User: What chemical problem does this site on the Fe2OG dioxygenase domain-containing protein from Sphingomonadales pose for a 63-residue minibinder?

Target: MAKTGRTDTANQREIATMNQAVLARLKADDSVQVLVDDKLQLFGIPDFFSAEECERLMKMVDETARPSPVFDVDYGKQARTSYSGDLDPYNPFVRMLHRRMDDLMGVPENWGETMQGQRYAVGQQFKAHHDWFDTSQPYWTGEVALGGQRAWTLMVYLNDVEEGGSTDFPKANIAVPPQQGTLIAWSNANADGKVNMETLHAGTPVVKGVKYVVTRWYRARAWY

Starting binder: MTEKEALAEELLEENRKIIALILKLRKISFETGDPEIAALIIALARQAKRNRKRIRDIEEERQ

Co-folded model of the target and the binder:
């Protein structure tokens, strides 16, 4: 009953190998701030996207995002309605930003899903969840073909939010407020490549303003 | 504008369409749990990877 996604033995070793390499790379990068490095590995980089890049992305999110009807497809839960949409990975601007993310992580471009844009109006939120897939679900076989579990999450805040809209990791007692252009990144796995339950996180309700983010998930093998 | 360059462009365009379709089918797969949708995703993923290999082979031949 308490299955939180069966460990894929082959994917577990790939995730552990990727994790070791990415952690070493991020910790050696002087631009990277270590926010948490005990219960989970969480990093921050201010000004990862420029204000101009953020503004352009917000326009693309507005053009692409659609209301989420009942479920956000990436989390399998009845999340509160937000607007979300996948950005075109072949758009030259999107591809340039993907390359910057790939260079940060030191991984091939085709391990990354395309960026997904998300917009939250006042009162909208994303309740506490984990980013990896439940491997007991029927959709899992398709996700295996697309590279398996989401090993890393990168999120970039596209705007300052007047009030609310933090990214909370309750088990690590940290809340990251939105700040235009700031990237946060975390490993969804422990050192052994198994899922890290300490990565439970929420997008808190927007109290004033609007919140725009883009999220990119990396698998530990080619998703295409 | 060689024949090989035209093929690589065609394979890239095919992959653009395949990826767009996979993204739509993923949503249906999550919502319904329909194994036929997962099977379609698997087939499309395999084709996209074959196309990427062919593109890489063309690029290596040009070296």
């Amino acid at each position: 009953m308490a299955k939180t996604g069966r460990t894929d033995t082959a994917n577990q070793r790939e995730i552990a190998t990727m994790n070791q390499a990415v952690l070493a790379r991020l910790k050696a990068d002087d631009s990277v701030q270590v926010l948490v490095d005990d219960k989970l590995q969480l990093f921050g980089i201010p000004d990862f996207f420029s204000a101009e890049e953020c503004e352009r992305l917000m326009k693309m999110v507005d053009e692409t995002a659609r209301p989420s009807p009942v479920f956000d497809v990436d989390y399998g839960k009845q999340a509160r309605t937000s607007y979300s949409g996948d950005l075109d990975p072949y758009n030259p601007f999107v591809r340039m930003l993907h390359r910057r993310m790939d260079d940060l992580m030191g991984v091939p471009e085709n391990w990354g899903e395309t960026m997904q844009g998300q917009r939250y109006a006042v009162g909208q939120q994303f309740k506490a969840h984990h980013d990896w897939f439940d491997t007991s679900q029927p959709y899992w076989t398709g996700e295996v073909a697309l590279g398996g579990q989401r090993a890393w999450t990168l999120m970039v805040y596209l705007n300052d939010v007047e009030e609310g809209g933090s990214t909370d990791f309750p088990k690590a007692n940290i809340a990251v407020p939105p700040q235009q252009g700031t990237l946060i990144a975390w490993s969804n796995a422990n050192a052994d490549g198994k899922v890290n339950m300490e990565t439970l996180h929420a997008g808190t309700p927007v109290v004033k303003g609007v919140k725009y983010v883009v999220t990119r998930w990396y698998r530990a093998r080619a998703w295409y | 504008m060689t024949e090989k360059e035209a093929l690589a462009e065609e394979l890239l365009e095919e992959n653009r369409k395949i990826i767009a379709l996979i993204l739509k089918l993923r949503k249906i797969s999550f919502e319904t749990g329909d194994p036929e949708i997962a099977a379609l995703i698997i087939a499309l993923a395999r084709q996209a990877k074959r196309n990427r290999k062919r593109i890489r082979d063309i690029e290596e031949e040009r070296q």

Model: The site mixes exposed aromatic rings and a small nonpolar helical patch with acidic and basic side chains, so a binder must cover greasy surfaces without stranding charges. Every structure and outcome here is computed, and none rests on a binding measurement.

The binder presents two helices. On helix 1, Arg16 pairs with the target's Asp88, Arg26 with its Glu113 and Glu143, and Phe30 meets its Phe133 and Tyr139. Helix 2 lies against the target's Ala145, Leu146 and Tyr224.

User: What does Phe30Trp + Lys49His do to the binder?

Model: It is predicted to weaken binding. Trp30 keeps the target's aromatic contacts, adds Phe71 and hydrogen-bonds to Glu143. His49, on helix 2, trades a hydrogen bond to the target's Ala145 backbone for one to Tyr224's. These contacts don't explain the loss.

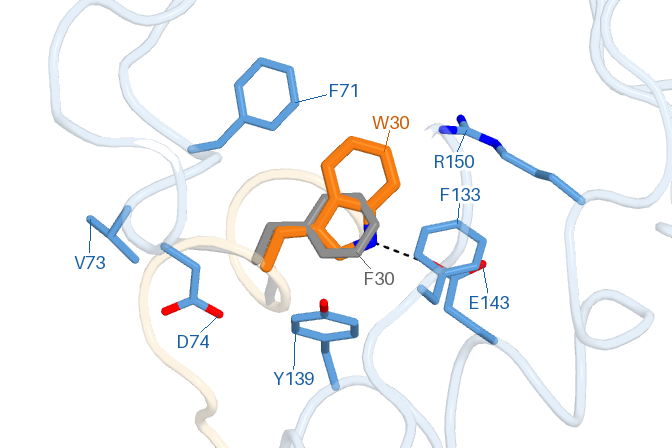
Phe30Trp near target Phe133, Tyr139 and Glu143, with the old side chain gray, the new orange and target residues blue. Here and below, any dashes link polar atoms that lie close in one sampled model; the text counts only contacts that most of the models share.

User: And Ile19Phe, on helix 1?

Model: Predicted affinity is lower. Ile19 touches the target's Tyr224, while the ring also reaches Pro89, Tyr90 and Trp223. Binder Ala45 loses target Ala145, however, so the extra bulk may displace helix 2.

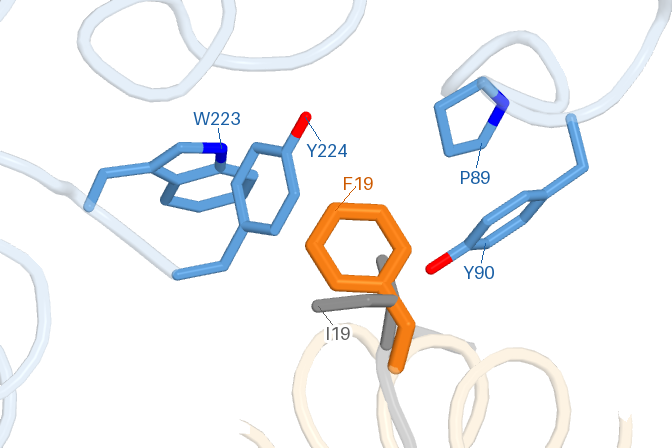
Ile19Phe with target Pro89, Tyr90, Trp223 and Tyr224.

User: How does Ile22Trp fare?

Model: It is a far poorer predicted binder. Ile22 rests on the target's Leu146, and with tryptophan no reliable binding arrangement emerges. The indole is probably too large for this space.

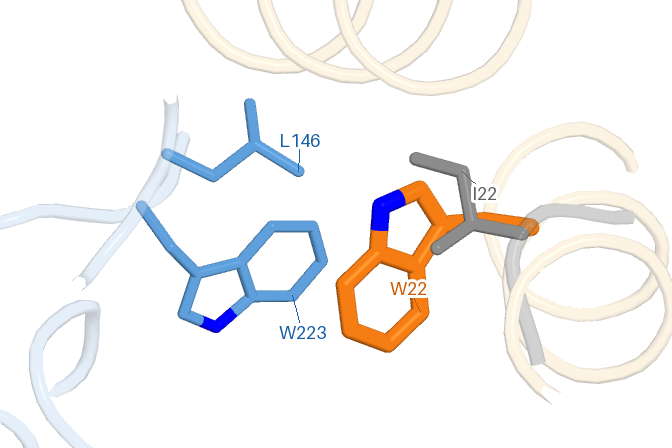
Ile22Trp beside target Leu146 and Trp223.

User: What about Lys49Val?

Model: That variant is far inferior by the score. Valine still touches the target's Tyr224 but cannot hydrogen-bond to the Ala145 backbone. Its short, branched side chain may also suit both this gap and the helix poorly.

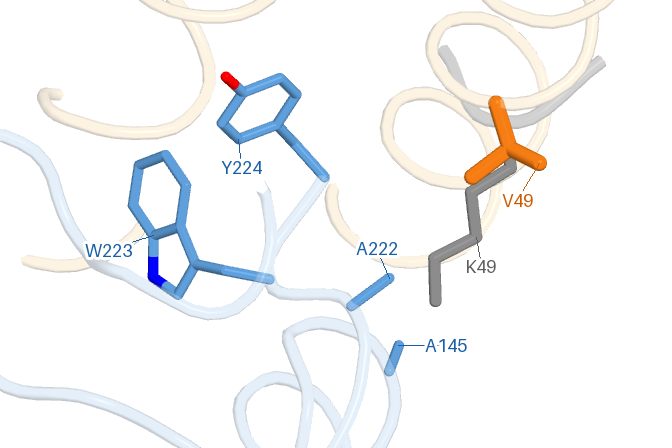
Lys49Val with target Ala145 and Tyr224.

User: Arg26Asp + Lys49Tyr?

Model: Predicted affinity is much lower, and the model cannot place the binder with confidence. Aspartate brings negative charge where arginine paired with the target's Glu113 and Glu143. Repulsion is plausible, though Tyr49 may contribute too.

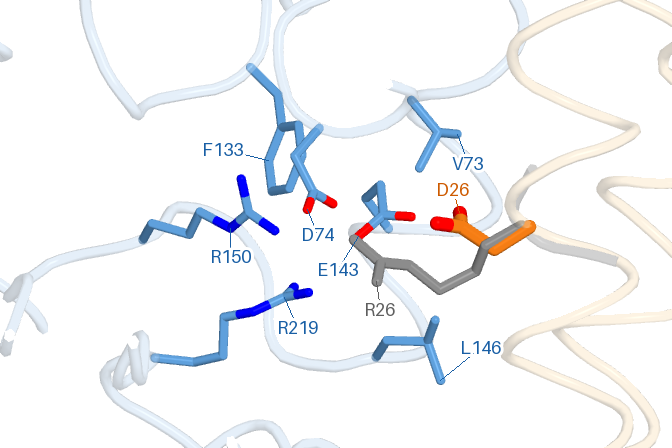
Arg26Asp near target Glu143 and Arg150, with the variant laid onto the earlier design's pose.

User: What happens with Lys27Tyr + Phe30Ser?

Model: The pair is predicted to diminish binding. Position 27 goes from grazing the target's Asp86 to resting on Pro69. Ser30 touches only target Phe71, abandoning Phe133, Tyr139 and Glu143. Uncovering that aromatic patch is a likely cost.

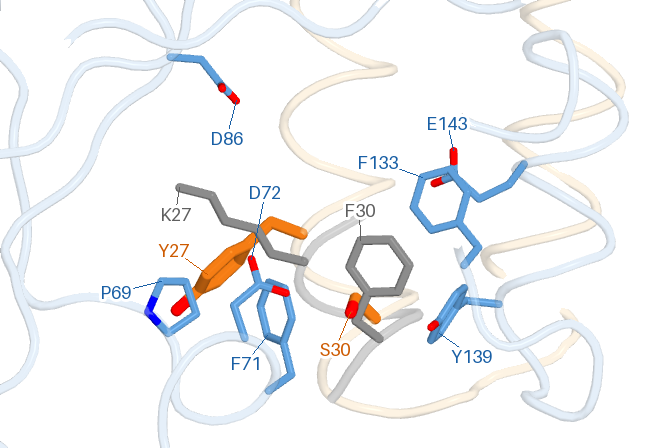
Lys27Tyr + Phe30Ser with target Pro69, Phe71, Phe133 and Tyr139.

User: And Ala38Thr + Ile42Asp, on helix 2?

Model: They make a much poorer predicted binder. Thr38 presses on the target's Thr141, which alanine only brushed, while Asp42 loses Thr141 and puts a charge against Ala145. Binder Ile41 and Ala45 also lose contacts, suggesting that this snug patch dislikes added bulk, charge or both.

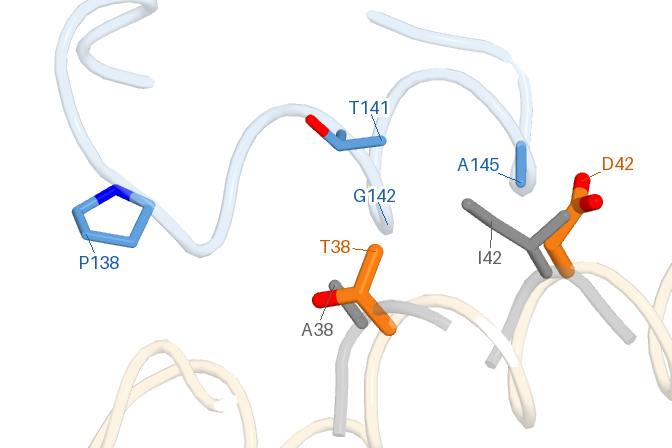
Ala38Thr + Ile42Asp against target Thr141, Gly142 and Ala145.

User: How about Arg26Lys + Arg52Lys?

Model: This is inferior by the score. Lys26 retains both salt bridges, but Lys52, on helix 2, loses arginine's bridge to the target's Glu109 and scarcely reaches Asn110 and Tyr224. Binder Phe30 also slips off target Phe133, so either edit could be responsible.

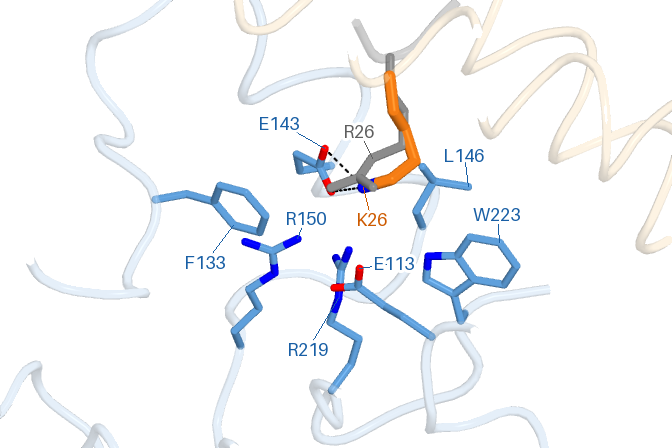
Arg26Lys among target Glu113, Glu143 and Arg150.

User: What does Arg52Tyr do?

Model: It is predicted to strengthen binding, and it becomes the best design so far. A hydrogen bond replaces the salt bridge to the target's Glu109, and the ring lies against Glu109, Asn110 and Tyr224. A broad face with a polar tip seems to matter more here than charge.

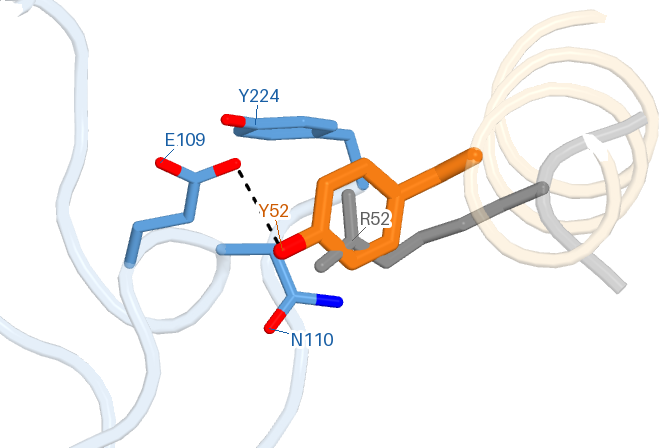
Arg52Tyr with target Glu109, Asn110 and Tyr224.

User: With Tyr52 in place, what about Ile22Arg + Lys49Arg?

Model: Predicted affinity is lower. Arg22 leaves the target's Leu146 and hydrogen-bonds to the Trp223 backbone, while Arg49 loses the bond to Ala145. Binder Arg26 and Ile41 also leave Leu146 as Ile42 and Ala45 move onto it, a rearrangement that may fit less well.

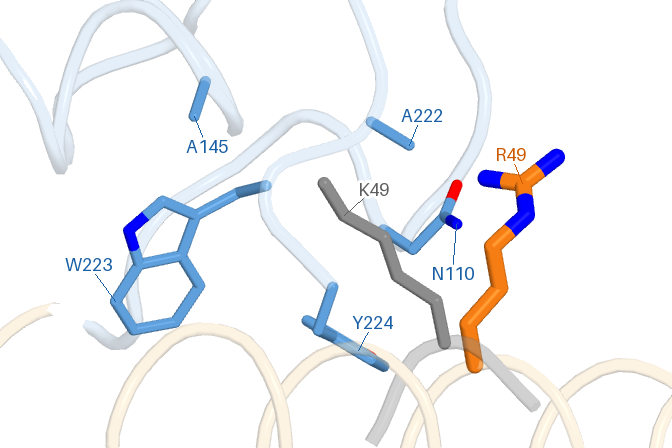
Lys49Arg near target Ala145, Ala222 and Tyr224.

User: And Ser29Arg, on helix 1?

Model: It is predicted to weaken binding greatly. Serine skims the target's Tyr139, whereas arginine bonds to that backbone and pairs with Glu143. Yet binder Ile41 and Ala45 lose target Gly142 and Ala145, so the long side chain may wedge the helices away.

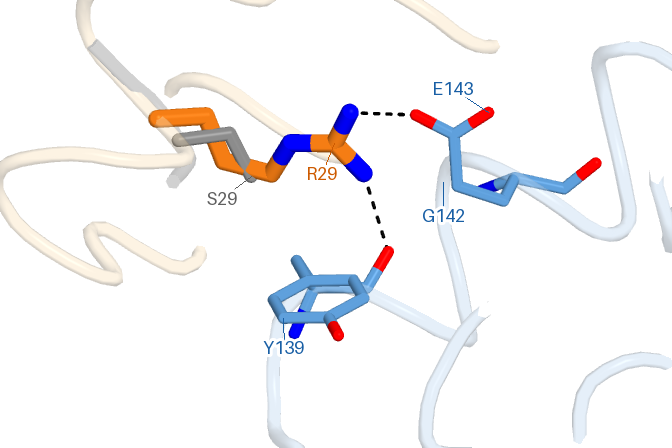
Ser29Arg with target Tyr139, Gly142 and Glu143.

User: Leu12Thr + Leu23Arg?

Model: Predicted affinity is about the same, so neither edit is kept. Thr12, like leucine, touches the target's Tyr90. Arg23 gives up Trp223 but gains a salt bridge to target Asp86 and hydrogen bonds to Thr114 and the Leu87 backbone. These gains may only offset the lost nonpolar contact.

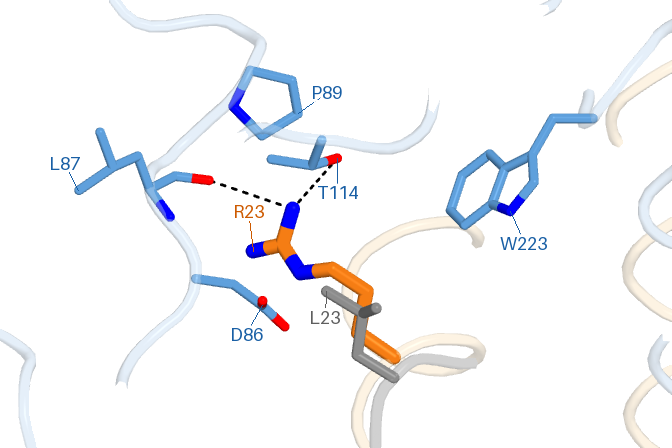
Leu23Arg with target Asp86, Leu87 and Thr114.

User: What about Phe30Trp + Lys49Glu?

Model: The variant is roughly level by the score and is not carried forward. Trp30 again hydrogen-bonds to the target's Glu143. Glu49 keeps Tyr224 but loses the Ala145 bond, while binder Glu59 gains a salt bridge to target Arg99. Lysine's backbone bond therefore seems dispensable, at least in this combination.

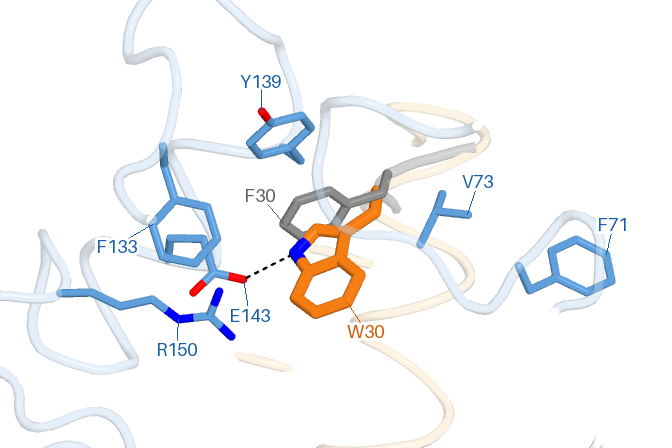
Phe30Trp near target Phe133, Tyr139 and Glu143.

User: How does Arg26Met + Glu31Asp fare?

Model: Predicted affinity is far lower, with no dependable docking. Methionine cannot replace arginine's salt bridge to the target's Glu143. Binder Glu31 has no stable partner to lose, so position 26 is the likelier cause.

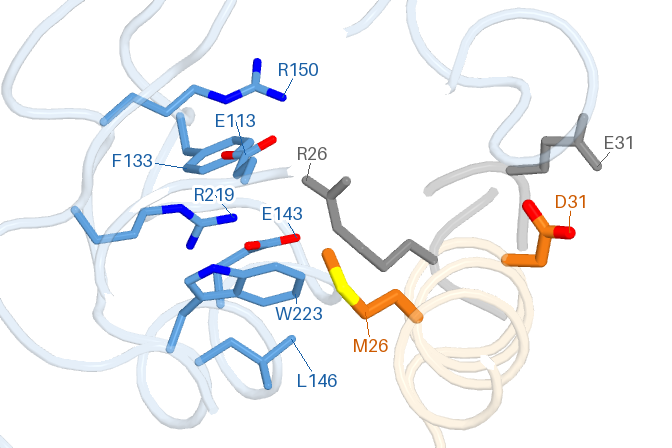
Arg26Met + Glu31Asp, with target Glu113, Glu143 and Leu146.

User: And Arg26Phe + Ser29Asp?

Model: This is a much poorer predicted binder, and its placement is uncertain. Phe26 removes the charge that pairs with the target's Glu143, and Asp29 adds an acid nearby, where serine skimmed Tyr139. Both could be unfavorable.

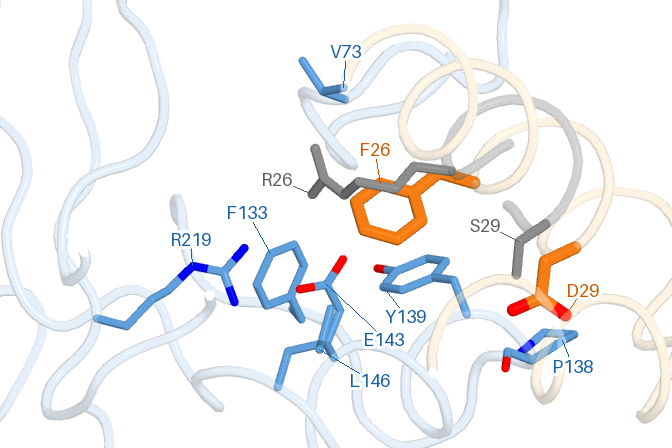
Arg26Phe + Ser29Asp near target Tyr139, Glu143 and Leu146.

User: What does Ala38Leu do?

Model: It is predicted to diminish binding sharply. Alanine just grazes the target's Thr141 and Gly142, while leucine presses on Thr141. Binder Phe30, Ile41 and Ala45 all lose contacts, as though the larger side chain props the interface open.

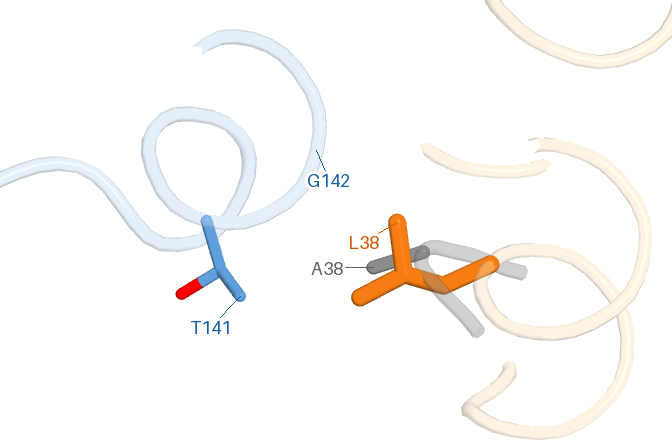
Ala38Leu against target Thr141 and Gly142.

User: Ser29Ala + Glu31Asp?

Model: Predicted binding is essentially unchanged, and the edits are dropped. Ala29 skims the target's Tyr139 as serine did, and Asp31 has no lasting contact. Tolerance of Asp31 here supports the inference that Met26 caused the earlier loss.

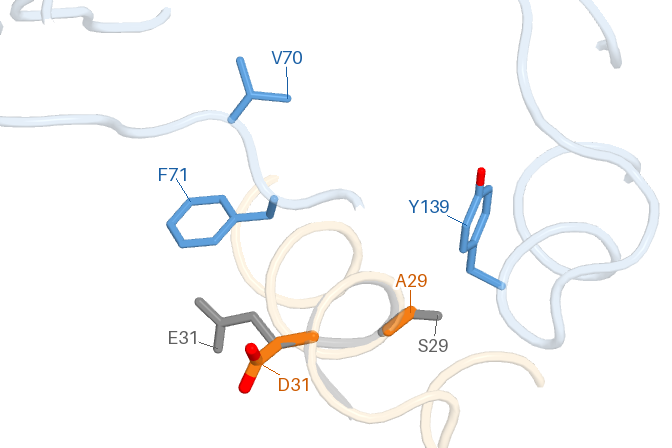
Ser29Ala + Glu31Asp near target Phe71 and Tyr139.

User: And Leu12Ile + Ala48Ser?

Model: The variant is superior by the score and becomes the best design so far. Ile12 stays on the target's Tyr90, and Ser48, like alanine, only brushes Tyr224. Elsewhere, binder Ile22 gains target Trp223 and Lys49 bonds to the Ala222 backbone. A subtle settling may help, but neither edit can be credited alone.

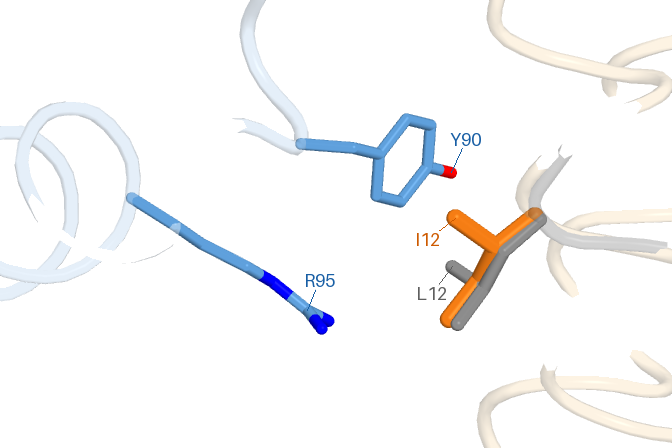
Leu12Ile with target Tyr90 and Arg95.

User: Which design is best overall?

Model: The one carrying Leu12Ile + Ala48Ser + Arg52Tyr. It is a far better predicted binder than the start, and its interface is modelled with confidence.

Final binder: MTEKEALAEELIEENRKIIALILKLRKISFETGDPEIAALIIALARQSKRNYKRIRDIEEERQ

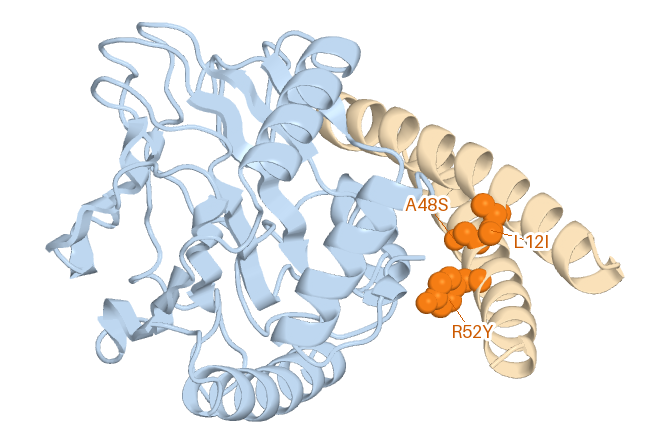
The final complex, with the target pale blue, the binder pale orange and side chains that differ from the start as orange spheres.

User: So what does this target want from a binder?

Model: On helix 1, the predictions favor moderately sized nonpolar side chains at 12, 19 and 22, against the target's Tyr90, Trp223, Tyr224 and Leu146. They favor arginine at 26, facing target Glu143, and an aromatic ring at 30, over Phe133 and Tyr139. Binder Arg16 also pairs with target Asp88, though no variant tests it.

On helix 2, they favor nonpolar Ile41, Ile42 and Ala45 lying close against the target's helix around Ala145, and tyrosine at 52, between Glu109 and Tyr224. Position 49 does well with lysine and tolerates glutamate in one combination.

They disfavor large side chains at 29 and 38, big rings at 19 and 22, valine at 49, and probably an acid at 42 or loss of the positive charge at 26. New contacts tend not to raise predicted affinity when they come at the cost of the close fit along helix 2.